A lone aspartate sat among the leucines and phenylalanines of one helix in the target, a STAS/SEC14 domain-containing protein from Bacteroidota. A 90-residue helical minibinder was modelled against this surface. All structures and binding outcomes described here came from computation, not measurement.

Target sequence: MIEKLKTYEGNSLALEVIDGFTETDEKLALKFFQEKIDEGYDHVNVLVKLDELKISHSEVKALVEDAKWTLGNYGQIGNIAVVANSNILKALVSLDALFFERLRKGYEERYFDISQLDEALQFIAPNP

Starting binder sequence: GKEELRKEVIKQLEEALKDQPGHNGDLYLLVAIKLIFILILMEEEEEEEESEEDKKKKEKLNSLFEQLIKTSSDEERIKIIEKMLKIFSQ

Predicted structure:
Amino acid sequence: MIEKLKTYEGNSLALEVIDGFTETDEKLALKFFQEKIDEGYDHVNVLVKLDELKISHSEVKALVEDAKWTLGNYGQIGNIAVVANSNILKALVSLDALFFERLRKGYEERYFDISQLDEALQFIAPNP
Amino acid sequence: GKEELRKEVIKQLEEALKDQPGHNGDLYLLVAIKLIFILILMEEEEEEEESEEDKKKKEKLNSLFEQLIKTSSDEERIKIIEKMLKIFSQ
């Protein structure tokens, strides 16, 4: 299940995934992202809180589609914050950031522990 | 089930790796890395019981993952991902 963690008035989107990630969740996440683009922003900063994600309850098709979404959409992504409590996800983010930052010069992908949620929300805040 | 899910992720990873890192290698590596990590996360949730084979498999995957982070060569990254894929297929 995906939910907005916070509502921003600017080019930022903060989402939380609780339990399984489904096709409905993927469509909803993409709808939220497209709504920001439709407001006229050329990039959108994204936070995803994953500390309650259960891969075993997720639909693989949705996970794969979300991973491949980057092929058509990386040019519209700004800063990325991943908020979790997993050394595996921390390592994933460090490696994912390497390639994301090559593709999106001037933007960053960062991992934040759940205790650093406020810092993560600031990292993806709209503008200076 | 989970075995069908694993087969689909492996299929998608193999398709991503076929599109060799030519013009857009960074994009395919980004997608391939996301797919390999879906497999890693699936294994962590499944593997509450560990045989000696499972322990050796995890040790090899951990070693390959450390190499993947530390290498500066995209060609070597692809070779490491392919080795990890073979382990997931066993």

Every substitution was made in the binder, on the best design so far, termed the baseline.

Round 1 tested I33Y in helix 2, where the isoleucine lay against target L95 and F99. The variant ranked lower and could not be placed reliably on the target. A larger ring with a polar hydroxyl may have fitted this nonpolar patch poorly.

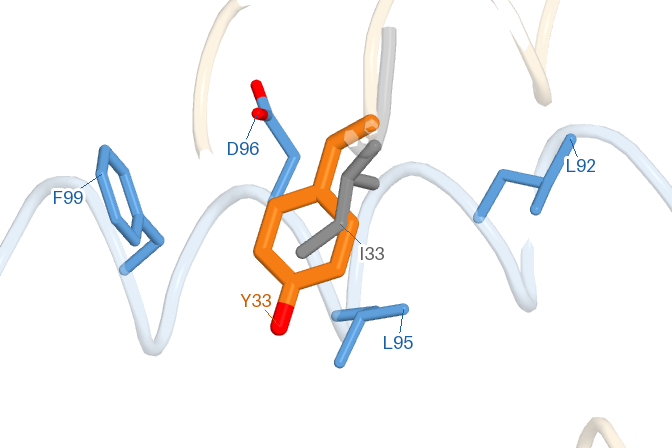
I33Y beside target L92, L95, D96 and F99, with the old side chain gray, the new one orange and target residues blue. Each close-up shows one of several predicted models, with close polar atoms joined by dashes; the text follows the consensus of the predictions, so the two can differ.

In round 2, L68Y replaced a helix 3 leucine that touched target L95. A weaker binder was expected, and its position was uncertain. Tyrosine was perhaps too bulky for a close contact between leucines.

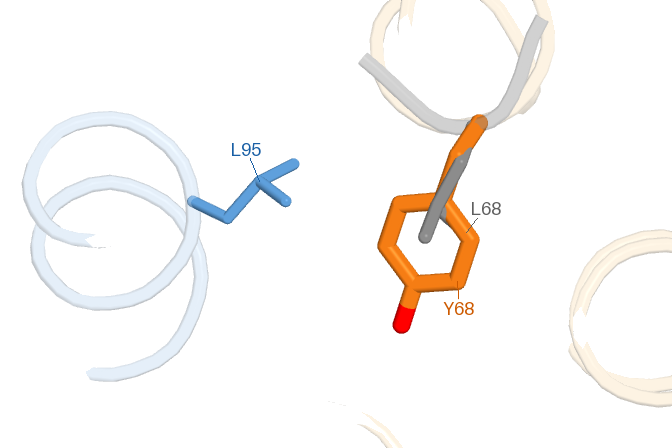
L68Y beside target L95.

Round 3 combined D26S/Y28F/L41A/E45Y in helix 2. D26 formed a salt bridge with target R102 and touched L103, Y28 grazed target L71, L41 met target I55, and E45 hydrogen-bonded to target S56 and the backbone of I55 and S56. The variant ranked far lower, with no dependable binding mode. Removing polar anchors and nonpolar bulk together plausibly explained this, although no single substitution could be blamed.

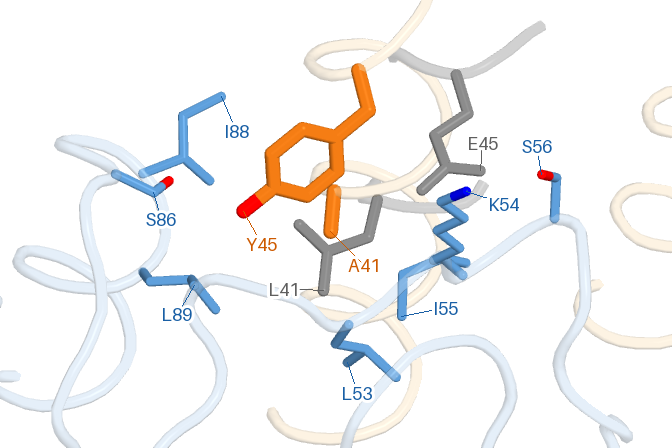
E45Y and L41A near target I55, S56, I88 and L89.

Round 4 introduced L30Y at a helix 2 leucine surrounded by target T70, D96, F99, F100 and L103. It ranked lower, and no reliable complex emerged. Burying a hydroxyl in this largely nonpolar pocket may have been costly.

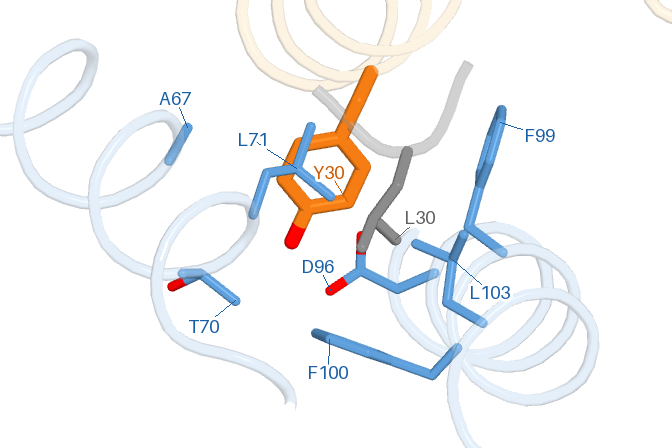
L30Y among target L71, D96, F99, F100 and L103.

D74L, in round 5, altered a helix 4 aspartate paired with target R102. The variant was expected to be a weaker binder, and its placement was unresolved. Leucine cannot form a salt bridge, which suggested that the charge pair mattered.

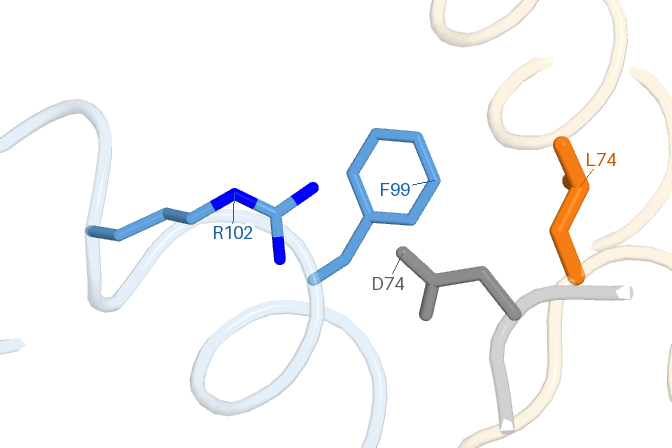
D74L near target F99 and R102.

Round 6 applied E8A/Q12Y/V31Y/E45L. In helix 1, E8 touched target V60, and Q12 touched target V64 and hydrogen-bonded to K68. In helix 2, V31 met target K68 and L71, while E45 held the target's I55–S56 segment. The combination ranked far lower and lacked a trustworthy pose. Crowding by the tyrosines and lost hydrogen bonds were both possible causes.

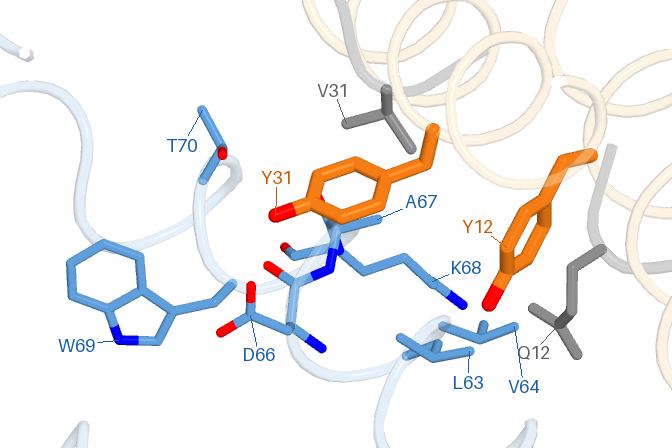
V31Y and Q12Y, laid onto the earlier design's pose, near target V64, A67 and K68.

Round 7 tested Q12E alone, at the glutamine contacting target V64 and K68. This design was expected to be a stronger binder and became the baseline. E12 kept the V64 contact and formed a salt bridge with K68, probably adding charge attraction with little change in shape.

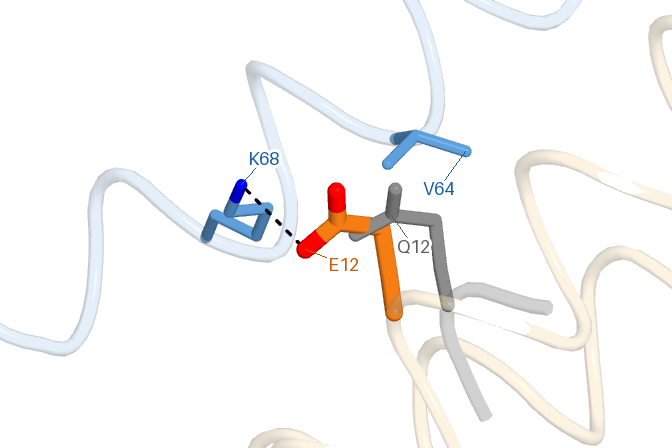
Q12E beside target V64 and K68.

In round 8, F65K replaced a helix 3 phenylalanine resting on target A91 and L92. It ranked far higher and was carried forward. K65 made no persistent target contact. Elsewhere, binder L5, V9 and L30 gained contacts with target S56, V60 and L71, respectively, while E12 lost its salt bridge and D26 kept only its charge pairing with R102. Removing the ring may have let the binder settle differently, but the contacts did not clearly explain so large a gain.

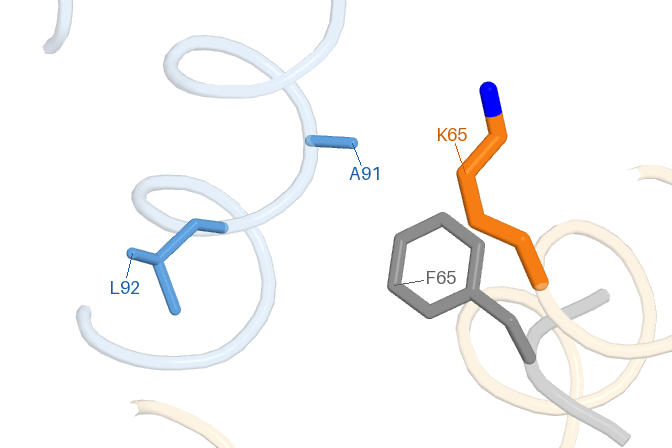
F65K near target A91 and L92.

Round 9 lengthened the acid paired with target R102, through D26E. The ranking was essentially unchanged, and the baseline was retained. E26 preserved the salt bridge and reached target F99, while binder I38 lost contact with target I55. Either acid apparently served.

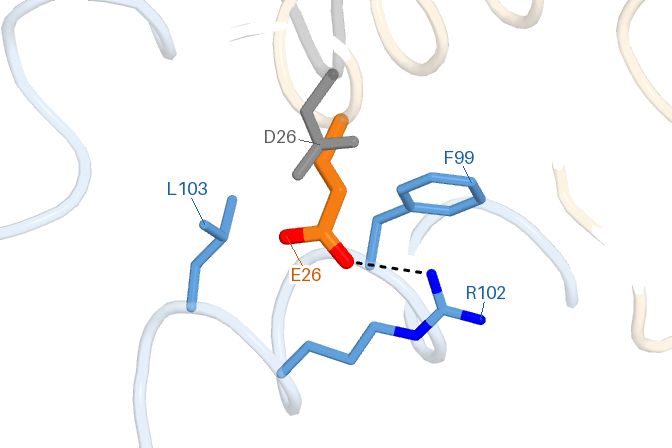
D26E near target F99, R102 and L103.

Round 10 examined L30F, where the leucine now touched target L71, D96 and F99. It ranked about level with the baseline and was not adopted. F30 added target A67 to those contacts, and binder K34 reached target L92. The pocket evidently admitted a ring, hinting that tyrosine's difficulty on the starting design had been its hydroxyl.

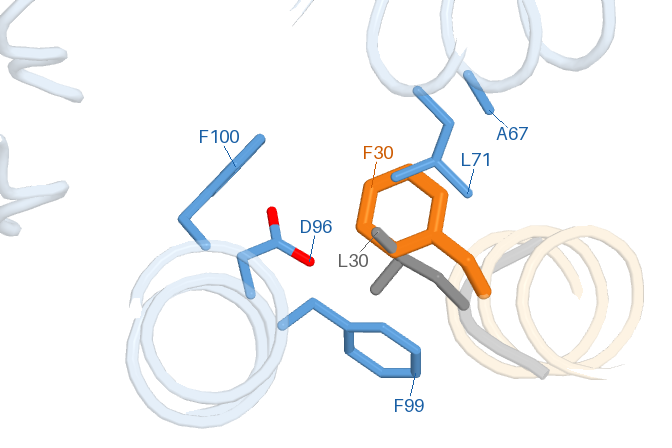
L30F among target A67, L71, D96, F99 and F100.

Round 11 combined V9A/D26P/L29I/L30I. The original residues contacted target V60 (V9), R102 (D26), F99 (L29), and L71, D96 and F99 (L30). A much weaker binder was expected. A9 and I29 kept their partners, but P26 had no lasting target contact and I30 no longer reached D96. The missing salt bridge may have contributed, as may proline and β-branched residues, which suit helices poorly.

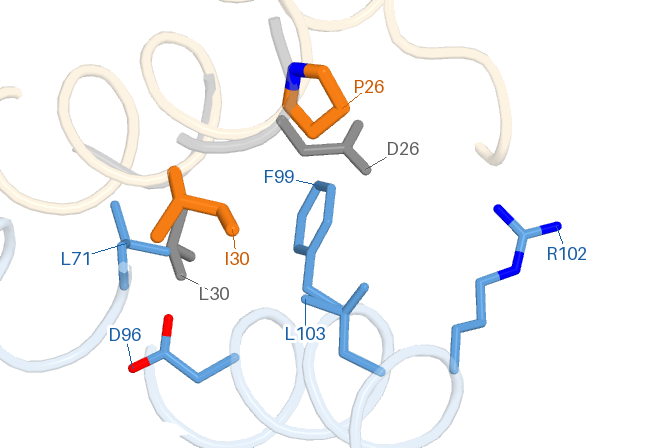
L30I and D26P near target L71, D96, F99 and R102.

In round 12, R77L replaced a helix 4 arginine lying against target F99 and near the like charge of R102. The variant ranked far lower. L77 still touched F99, and E12 regained its salt bridge, but binder L30 and I38 lost target L71 and I55, respectively, among other shifts. Relieving the apparent repulsion did not help, and the contacts offered no clear reason for so large a drop.

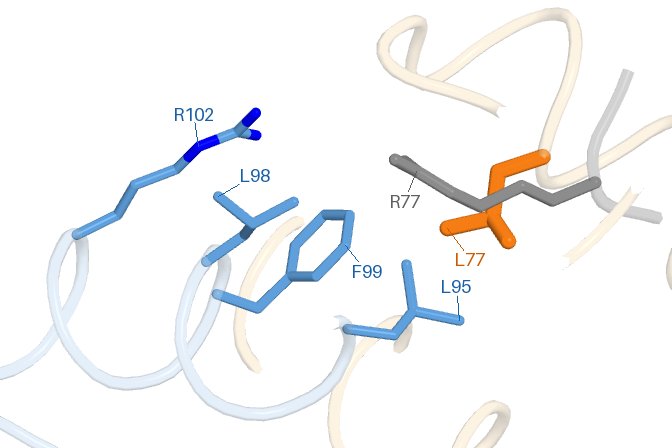
R77L near target L95, L98, F99 and R102.

Round 13 tested E12Y/K34V/M42W/E45Q. E12 lay against target V60 and V64, K34 touched target A67 and paired with D96, M42 met target I55, and E45 hydrogen-bonded to the I55–S56 segment. The design was expected to be a far weaker binder, with no well-defined complex. Leaving D96 without its polar partner, neutralizing E45 or adding bulky rings could each have been responsible.

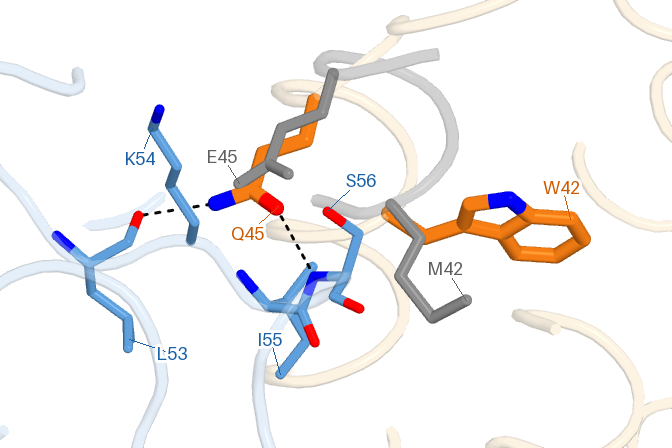
E45Q and M42W near target L53, K54, I55 and S56.

Round 14 introduced L5A/V9A/E44D/E45R. L5 touched target S56 and V60, V9 touched V60, E44 met target I88, and E45 lay against target K54 and I55 while making its hydrogen bonds. This set ranked far lower. A5 kept only V60, A9 and D44 merely brushed their partners, and R45 touched I55 without hydrogen bonding. Shorter side chains presumably loosened the fit, and arginine could not replace a carboxylate as an acceptor.

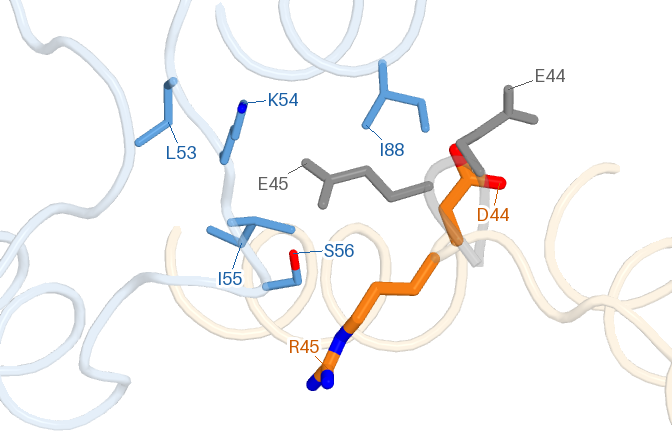
E45R and E44D near target K54, I55, S56 and I88.

Round 15 combined L5M/D26E/L30F/K34Q. Beforehand, L5 contacted target S56 and V60, D26 paired with target R102, L30 met target L71, D96 and F99, and K34 touched target A67 and formed a salt bridge with D96. The design ranked higher and became the baseline. M5 extended to target I55 and S58, E26 kept the salt bridge, F30 added target A67 and F100, and Q34 hydrogen-bonded to D96. Because D26E and L30F had each been neutral alone, the gain probably came from methionine's reach, from an uncharged amide in nonpolar surroundings, or from the combination.

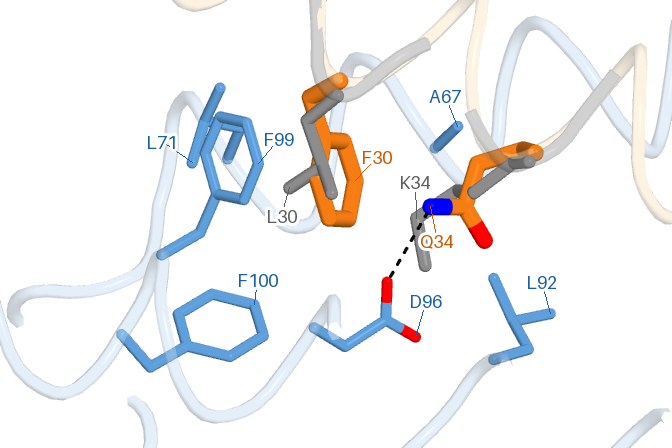
L30F and K34Q among target A67, L71, D96, F99 and F100.

In round 16, F37K replaced a helix 2 phenylalanine nestled among target I88, A91, L92 and L95. A far weaker binder was expected. K37 formed a salt bridge with target D96 but retained only L92 of the former partners, and neighboring contacts shifted. The charge pair apparently could not compensate for uncovering a hydrophobic patch.

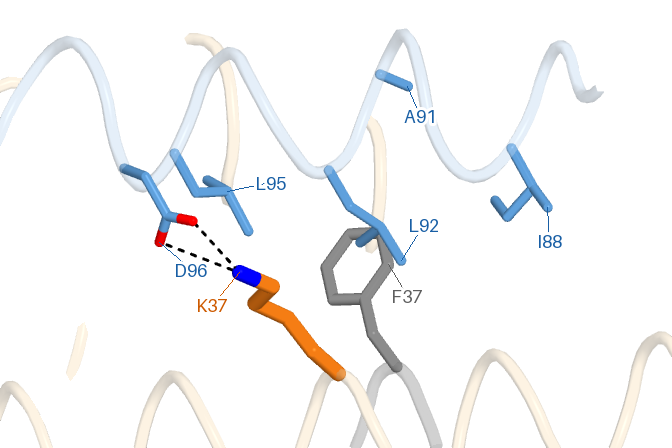
F37K among target I88, A91, L92, L95 and D96.

The best design overall was that of round 15, carrying L5M/Q12E/D26E/L30F/K34Q/F65K. It ranked far higher than the starting binder, and its interface was predicted with confidence.

Final binder sequence: GKEEMRKEVIKELEEALKDQPGHNGELYLFVAIQLIFILILMEEEEEEEESEEDKKKKEKLNSLKEQLIKTSSDEERIKIIEKMLKIFSQ

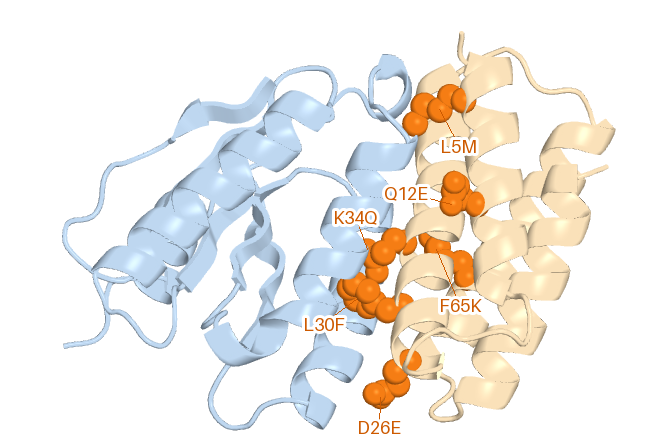
The whole final complex, with the target pale blue, the binder pale orange and side chains that differ from the start as orange spheres.

For this target, the predictions favored a nonpolar face on binder helix 2, bordered by polar anchors. Its core comprised leucine or phenylalanine at position 30 against target L71 and F99, phenylalanine at 37 over target I88, L92 and L95, and aliphatic residues at 33 and 41, supported by L68 from helix 3. Target D96 was best met by a polar residue at 34, and target R102 by acids at 26 and 74. In helix 1, the preferred design placed methionine at 5 near target V60 and glutamate at 12 near V64. Glutamate at 45 held the target's I55–S56 segment, and every variant lacking it ranked far lower, though all carried other substitutions.

The predictions disfavored tyrosine at 30, 33 or 68, lysine at 37, and leucine in place of D74 or R77. At position 65, a lysine clear of the target was much preferred to a phenylalanine touching it, so more contact did not always mean stronger predicted binding.